Side-chain replacements in a minibinder against a Burkholderiales DUF2867 protein

This site asks a binder to cover nonpolar helical surfaces while accommodating the many arginines around them. Burying hydrocarbon is generally favorable, whereas burying a charge without a partner is costly. The target is a DUF2867 domain-containing protein from Burkholderiales, possibly a single domain of it, and the binder is a 78-residue design with two helices joined by a loop.

Target sequence: MASKPAHGHPLDDWLPQHQFSETHSTLVAATPASCLAAAAALNPDDDRLIGTALALREAPGRLAEALGLRGALRQRRRFGLQDFLLLENDGVHRLVYGLVGQFWRADYGLRVMNTPEQFRAFDEAGVARLALSFHTEPEVGGQRTRLITTTRLFGPDAQTLARLRPYWWLIRPVSGLIRQRLLGTVRRSAEATAAG

Starting binder: SLALFALVAVTLAFVMLVAEDIRDVEAEEEEDRRRGRDDEERRREYEEYKEYLYMILAEAIRLFIFFVRALIEWLRSQ

Computed backbone of the complex, before any changes:
Amino acid sequence: MASKPAHGHPLDDWLPQHQFSETHSTLVAATPASCLAAAAALNPDDDRLIGTALALREAPGRLAEALGLRGALRQRRRFGLQDFLLLENDGVHRLVYGLVGQFWRADYGLRVMNTPEQFRAFDEAGVARLALSFHTEPEVGGQRTRLITTTRLFGPDAQTLARLRPYWWLIRPVSGLIRQRLLGTVRRSAEATAAG
Amino acid sequence: SLALFALVAVTLAFVMLVAEDIRDVEAEEEEDRRRGRDDEERRREYEEYKEYLYMILAEAIRLFIFFVRALIEWLRSQ
């Protein structure tokens, strides 16, 4: 069966309305299933560059809270992929994560999501939604797979957008670097598995 | 200010890690060339990633200098 993408972008199913979007892709000498398996196996917590970037992002909040609070913040792990809700993983074409919060805040303002339906139905004013996908498209000849990652952000009201817009542009260069770095990690992992 | 010392240290670490990543990318390019994986699209991807790395390195160095200057001014005011 010829592998082809779903009819439309996977985030059209999960976050069709959005004000901000960023897409990166790479060609991987592996099957679509191997690409998604490698993407699902990502562990950004092991990446020193990503970890240091997050430490810089979180440092002001952690220092302020340590000076004013006791104990509670020492239990919160550094922000990472474990904070995302898995929305979809079909093992071959589509891998989708969701996140809900006030991302401009020092503490991210994350809301707990336990099911994909909670993400889909979410509509709290003042709170943004983010969806992150990996999906695959075959290349001509069938030797390579194009692995595509897309992030979308949606603010439900003008107040939320006023805070989200400057935050998006501030973080965009580091976010772009991180996403391209993660794609490279996935490519290397998938290609190593295919060679072995 | 303990916060300023921490910011200087973490920013320096970030600068060093970005610089190391530039060297790692160049090593990966050479390995791909040696293994015959060096085609036009892959070369373009490496160049685009390195452009990001150079841009971020420049901004990280500026941020590091900013924090160092802030720390020096804080120390002089004590």
């Amino acid at each position: 069966m010829a592998s082809k993408p779903a009819h439309g972008h996977p985030l059209d199913d999960w976050l069709p309305q959005h004000q901000f979007s960023e897409t990166h892709s790479t060609l991987v000498a592996a099957t679509p299933a191997s690409c998604l398996a490698a993407a699902a196996a990502l562990n950004p917590d092991d990446d020193r560059l990503i970890g240091t970037a997050l430490a810089l992002r979180e440092a002001p909040g952690r220092l302020a809270e340590a000076l004013g609070l006791r104990g509670a913040l020492r239990q919160r792990r550094r922000f990472g992929l474990q904070d995302f809700l898995l929305l979809e993983n079909d093992g071959v074409h589509r891998l989708v994560y969701g996140l809900v919060g006030q991302f401009w805040r020092a503490d991210y303002g994350l809301r707990v999501m336990n099911t994909p339906e909670q993400f889909r139905a979410f509509d709290e004013a003042g709170v943004a939604r983010l969806a992150l996908s990996f999906h695959t498209e075959p290349e001509v000849g069938g030797q390579r797979t194009r692995l595509i990652t897309t992030t979308r952000l949606f603010g439900p009201d003008a107040q939320t957008l006023a805070r989200l817009r400057p935050y998006w542009w501030l973080i965009r260069p580091v976010s772009g670097l991180i996403r391209q770095r993660l794609l490279g990690t996935v490519r290397r992992s998938a290609e190593a598995t295919a060679a072995g | 200010s303990l916060a300023l010392f921490a910011l200087v240290a973490v920013t320096l670490a970030f600068v060093m890690l970005v610089a190391e990543d530039i060297r790692d990318v160049e090593a990966e390019e050479e390995e791909d060339r040696r293994r015959g994986r060096d085609d036009e699209e892959r070369r373009r991807e490496y160049e685009e990633y390195k452009e990001y790395l150079y841009m971020i390195l420049a901004e990280a160095i500026r941020l590091f200098i900013f924090f160092v200057r802030a720390l020096i001014e804080w120390l002089r005011s004590q």

All structures and outcomes here are computed, and none has been measured in the laboratory. Each trial makes replacements in the parent sequence, the best binder up to that point, and is compared with it.

Trial 1. With E20Y+Y46Q, predicted affinity falls sharply. In the parent sequence, E20 on helix 1 forms a salt bridge with target R48, and Y46 on helix 2 grazes target R187. The variant cannot be placed reliably on the target. Losing the charge pair may matter, but the replacements are not tested separately.

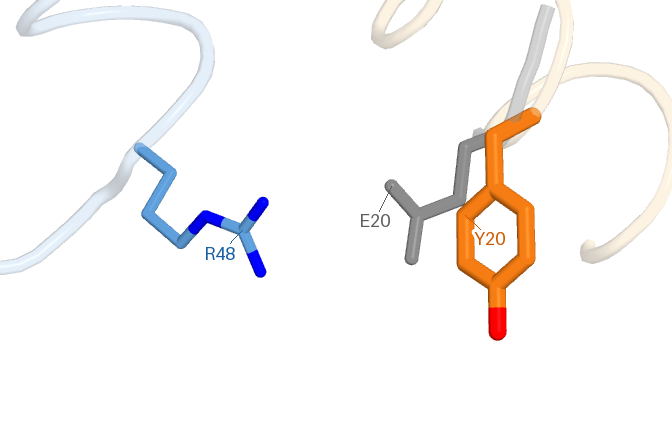
E20Y beside target R48, with the old side chain in gray, the new one in orange and target residues in blue. Each close-up shows one of several predicted models, with close polar atoms joined by dashes; the text goes by what most predictions agree on, which may be fewer bonds.

Trial 2. E28M+D39W is predicted to bind far more weakly. E28 on helix 1 pairs with target R187 and R188, and D39 in the loop pairs with target R144. Neither nonpolar replacement can form a salt bridge, which plausibly explains why no dependable bound arrangement emerges, although their individual costs are unknown.

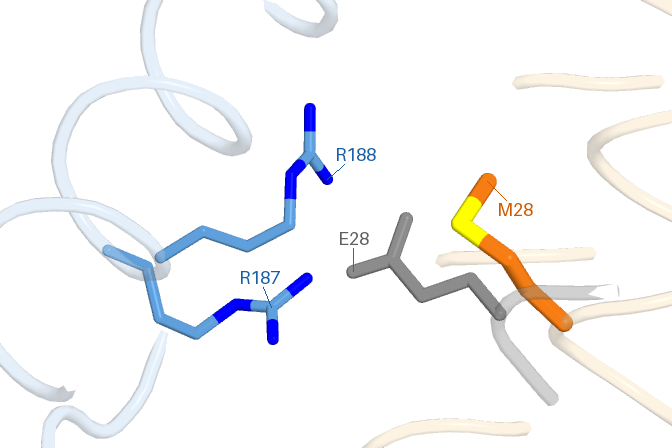
E28M with target R187 and R188.

Trial 3. E45D is computed to be favorable and enters the parent sequence. The shorter acid on helix 2 retains its contact and hydrogen bond with target T26, but gives up a hydrogen bond to the target L27 backbone and a salt bridge with target R187. Binder E48 gains a hydrogen bond to target Q180. The helix may settle better, but these contacts alone do not account for the gain.

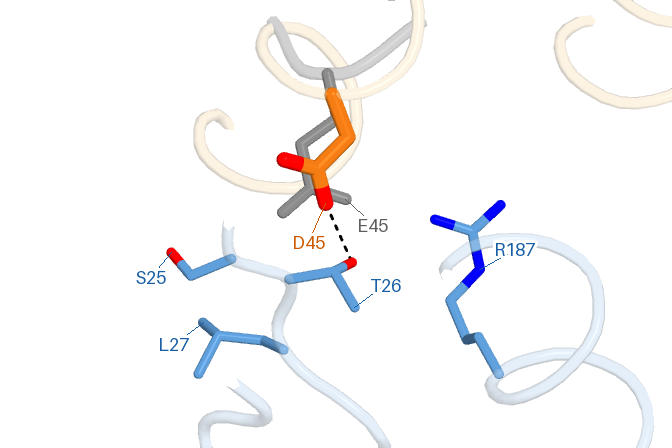
E45D with target S25, T26, L27 and R187.

Trial 4. Y46D lowers predicted affinity. The aspartate turns a glancing contact with target R187 into a salt bridge, yet binder D45 and E48 lose their hydrogen bonds to target T26 and Q180. Binder D32 and E41 also approach like charges, target E191 and E139 respectively. These changes appear to outweigh the new ion pair.

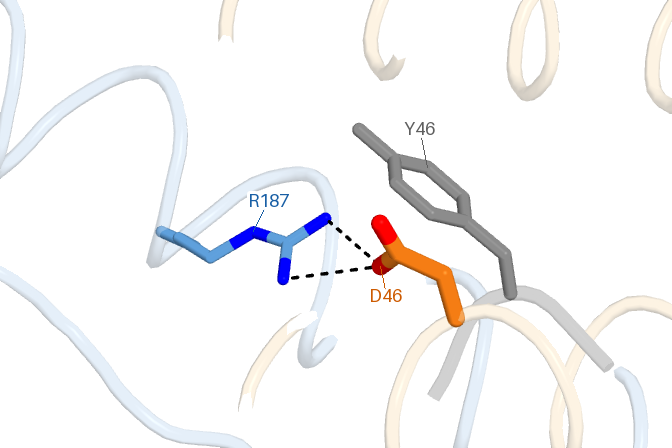
Y46D with target R187.

Trial 5. M16R is computed to be unfavorable. Neither side chain at this helix 1 position contacts the target consistently. Farther away, binder D45 leaves target T26 for R146, while binder E41 moves from target R146 toward R144 and E139. Any effect is presumably indirect, and the contacts leave its cause unclear.

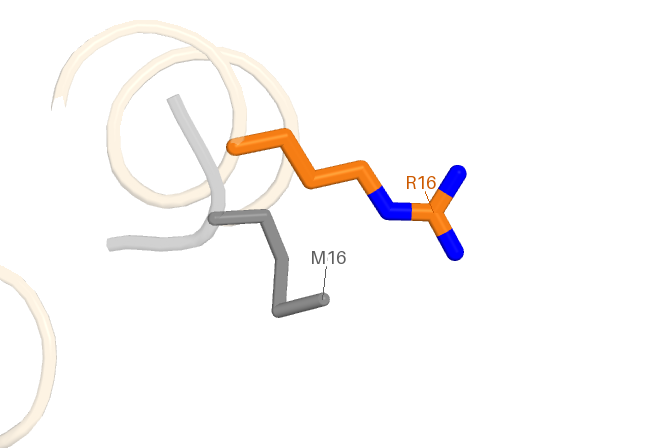
M16R, with no target residue near enough to be drawn.

Trial 6. L17V+D45E is predicted to bind more weakly. Valine on helix 1 still meets target R48 and L49, although binder F14 loses contact with that leucine. Glutamate at 45 restores the salt bridge with target R187. Reversing the favorable replacement of trial 3 probably contributes, while the role of L17V is unresolved.

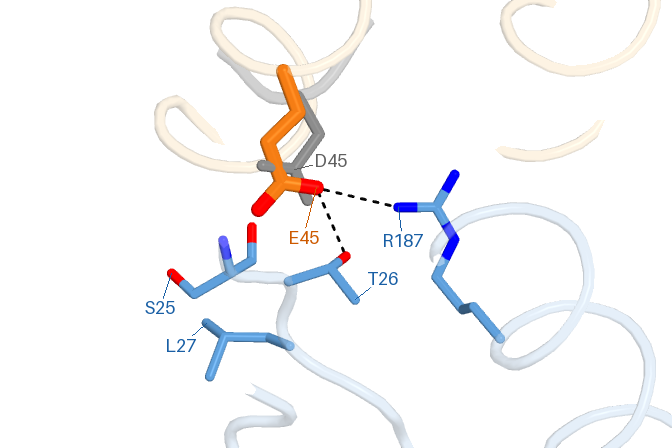
D45E with target S25, T26, L27 and R187.

Trial 7. With I56V, predicted affinity rises substantially, and the replacement is carried forward. Valine on helix 2 touches the same target residues as isoleucine, P173, V174 and L177, with one carbon fewer. Binder E41 and D45 now pair with target R144 and R146 respectively, but that also happens in trial 5, so it is an unlikely explanation by itself. The smaller side chain may simply fit this nonpolar patch with less crowding.

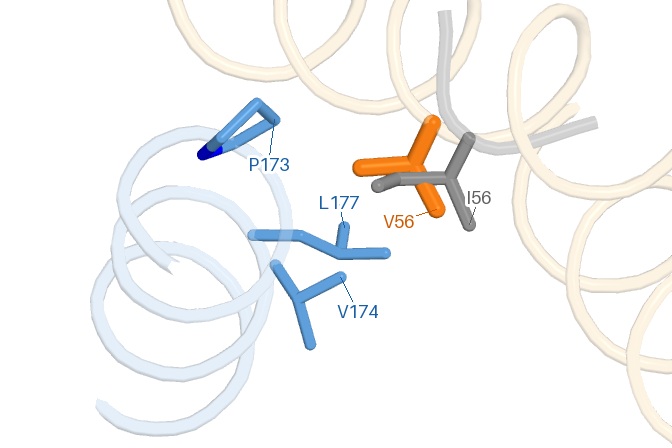
I56V with target P173, V174 and L177.

Trial 8. Y52Q is predicted to bind more weakly. The tyrosine on helix 2 lies across target H24, P173, G176 and L177. Glutamine retains contact with L177 and hydrogen-bonds to the P173 backbone, but covers less of the site. The broad ring seems to be worth more than the new polar bond.

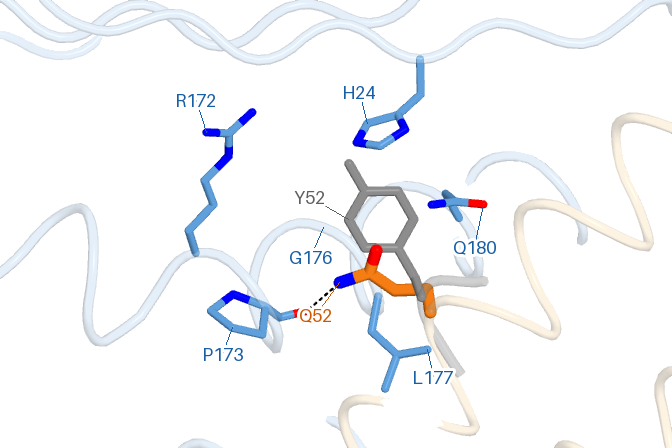
Y52Q with target H24, R172, P173, G176, L177 and Q180.

Trial 9. V56R is computed to be strongly unfavorable. A long, charged side chain takes the place of the valine nestled against target P173, V174 and L177, and the binder's position becomes uncertain. Both crowding and the cost of stripping water from the charge are plausible causes.

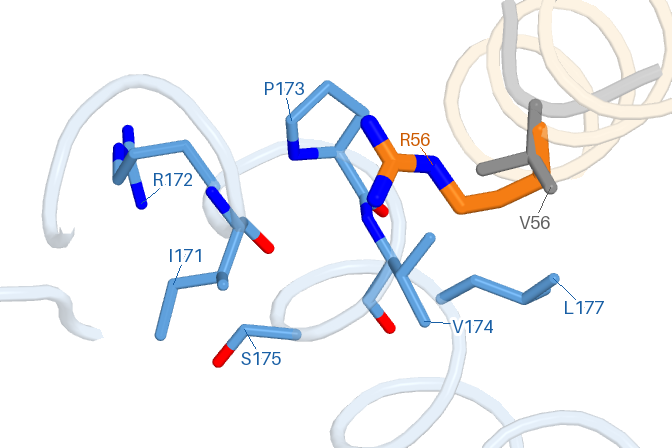
V56R overlaid on the earlier design's pose, with target I171, R172, P173, V174, S175 and L177.

Trial 10. T11V leaves predicted affinity essentially unchanged and is not retained. Threonine and valine are similar in shape, and each only brushes target L56 from helix 1. Exchanging a hydroxyl for a methyl group evidently matters little at so marginal a contact.

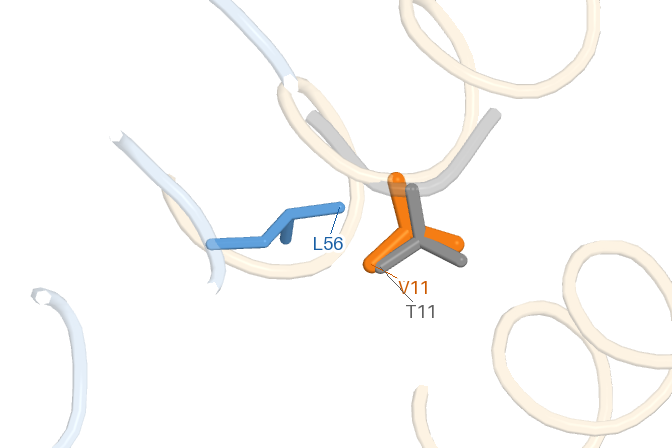
T11V with target L56.

Trial 11. For F14Y+E41A, predicted affinity falls steeply. F14 on helix 1 rests among target L49, T52, A53 and L56, while E41 on helix 2 pairs with target R144 close to the like charge of E139. The variant yields no trustworthy complex. A hydroxyl in the largely nonpolar patch, the lost salt bridge, or both could be responsible.

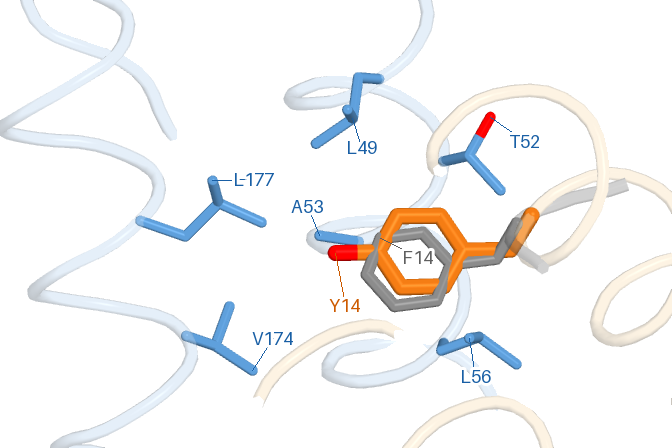
F14Y overlaid on the earlier design's pose, with target L49, T52, A53, L56, V174 and L177.

Trial 12. Y52N+L53A is predicted to bind much more weakly. Asparagine exchanges the ring's contacts with target H24, P173, G176 and L177 for a hydrogen bond to target Q180. Alanine hardly reaches target L177, which the leucine contacts directly. Together they probably leave too little nonpolar surface on helix 2, consistent with trial 8, although neither replacement is isolated.

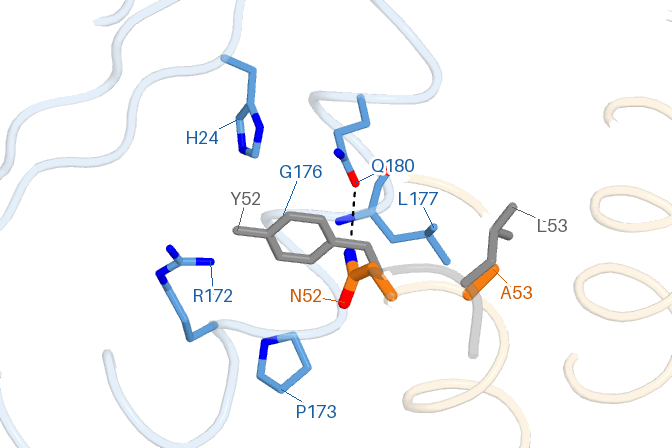
Y52N+L53A with target H24, R172, P173, G176, L177 and Q180.

Trial 13. F14D causes a large fall in predicted affinity. The ring that covers target L49, T52, A53 and L56 gives way to a short acid, and no binding geometry can be assigned with confidence. This surface probably offers a carboxylate little compensation for the water it would lose.

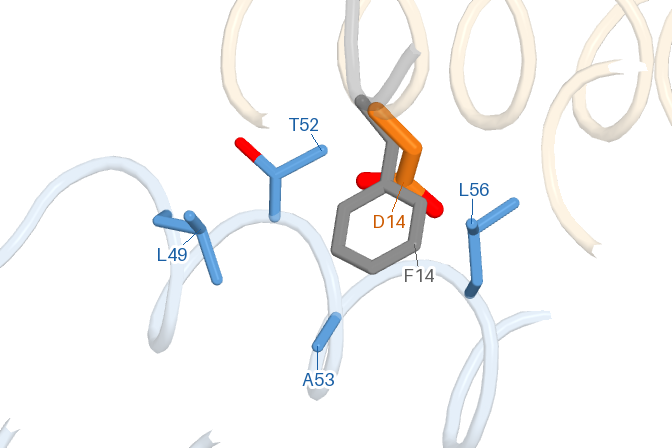
F14D overlaid on the earlier design's pose, with target L49, T52, A53 and L56.

Trial 14. V10L+Y46F is predicted to bind more tightly, and both replacements join the parent sequence. On helix 1, valine reaches only target L56, whereas leucine extends to target T52 and A55 as well. Phenylalanine at 46 lies against target R187, as the parent's tyrosine now does. Wider nonpolar coverage is a reasonable explanation, but the gain belongs to the pair.

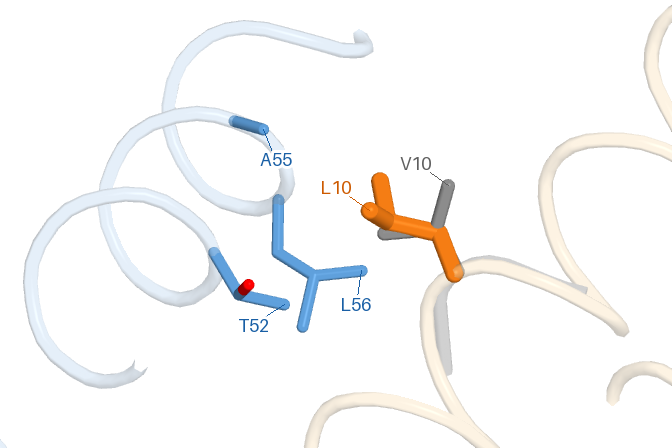
V10L with target T52, A55 and L56.

Trial 15. V56F is computed to be unfavorable. The ring still contacts target P173, V174 and L177, but binder Y49 loses target L177 and binder M55 loses target P173. New contacts, including a salt bridge from binder D21 to target R188, apparently do not compensate. The extra bulk may displace its neighbors, in keeping with valine outperforming isoleucine and arginine here.

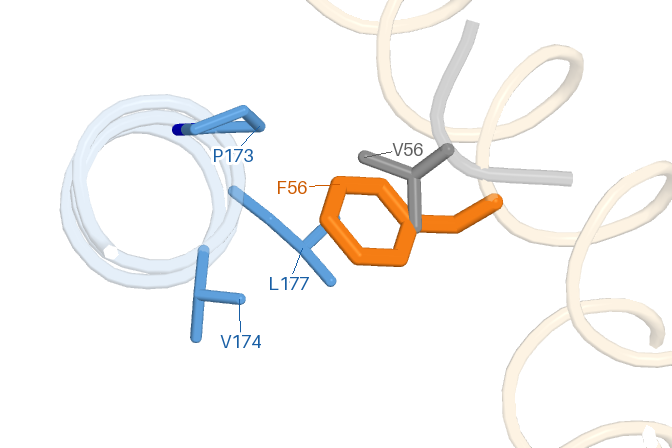
V56F with target P173, V174 and L177.

Trial 16. With F14Q, predicted affinity falls greatly. Glutamine replaces the ring facing target L49, T52, A53 and L56, and the model finds no convincing placement for the binder. Since a neutral amide fares poorly, as aspartate does, loss of the large nonpolar surface is a likelier common cause than charge alone.

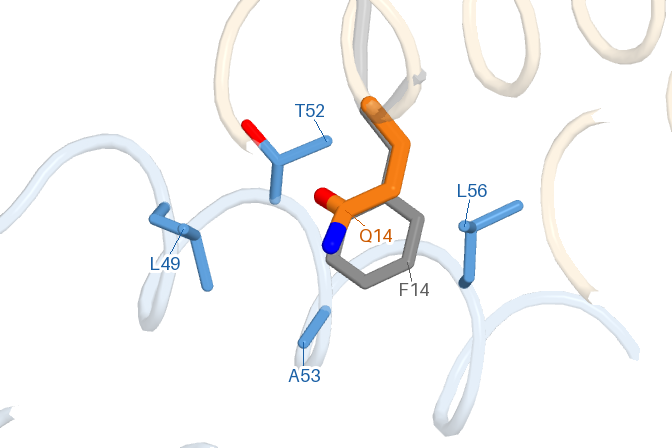
F14Q overlaid on the earlier design's pose, with target L49, T52, A53 and L56.

The best design is that of trial 14, carrying V10L+E45D+Y46F+I56V relative to the start. Its interface is modelled with confidence, and it is predicted to bind far more tightly than the starting binder.

Final binder: SLALFALVALTLAFVMLVAEDIRDVEAEEEEDRRRGRDDEERRRDFEEYKEYLYMVLAEAIRLFIFFVRALIEWLRSQ

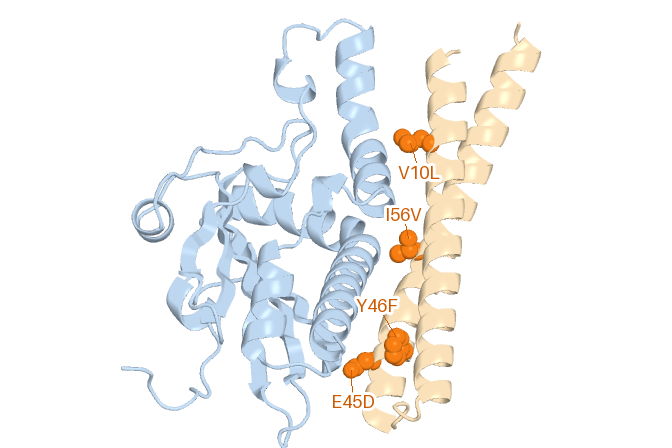
The whole final complex, with the target in pale blue, the binder in pale orange and side chains that differ from the start as orange spheres.

The predictions favor a binder that covers two nonpolar patches with side chains of suitable size. Against target L49, T52, A53 and L56, they favor phenylalanine at binder position 14, where polar replacements carry large penalties. Leucine at binder 10 extends this coverage, with support only in combination with F46. Against target P173, V174 and L177, they favor a small nonpolar residue at binder 56, valine being the best tried, flanked by the broad ring of binder Y52 and probably L53.

Around these patches, the predictions favor aspartate over glutamate at binder 45 and an aromatic ring over aspartate at binder 46. Binder E28 and D39 face target arginines and are sensibly kept acidic, although the evidence comes from their joint replacement. The changes to avoid are polar side chains at binder 14, bulk or positive charge at 56, and trading ring contacts at 46 or 52 for a salt bridge or hydrogen bond.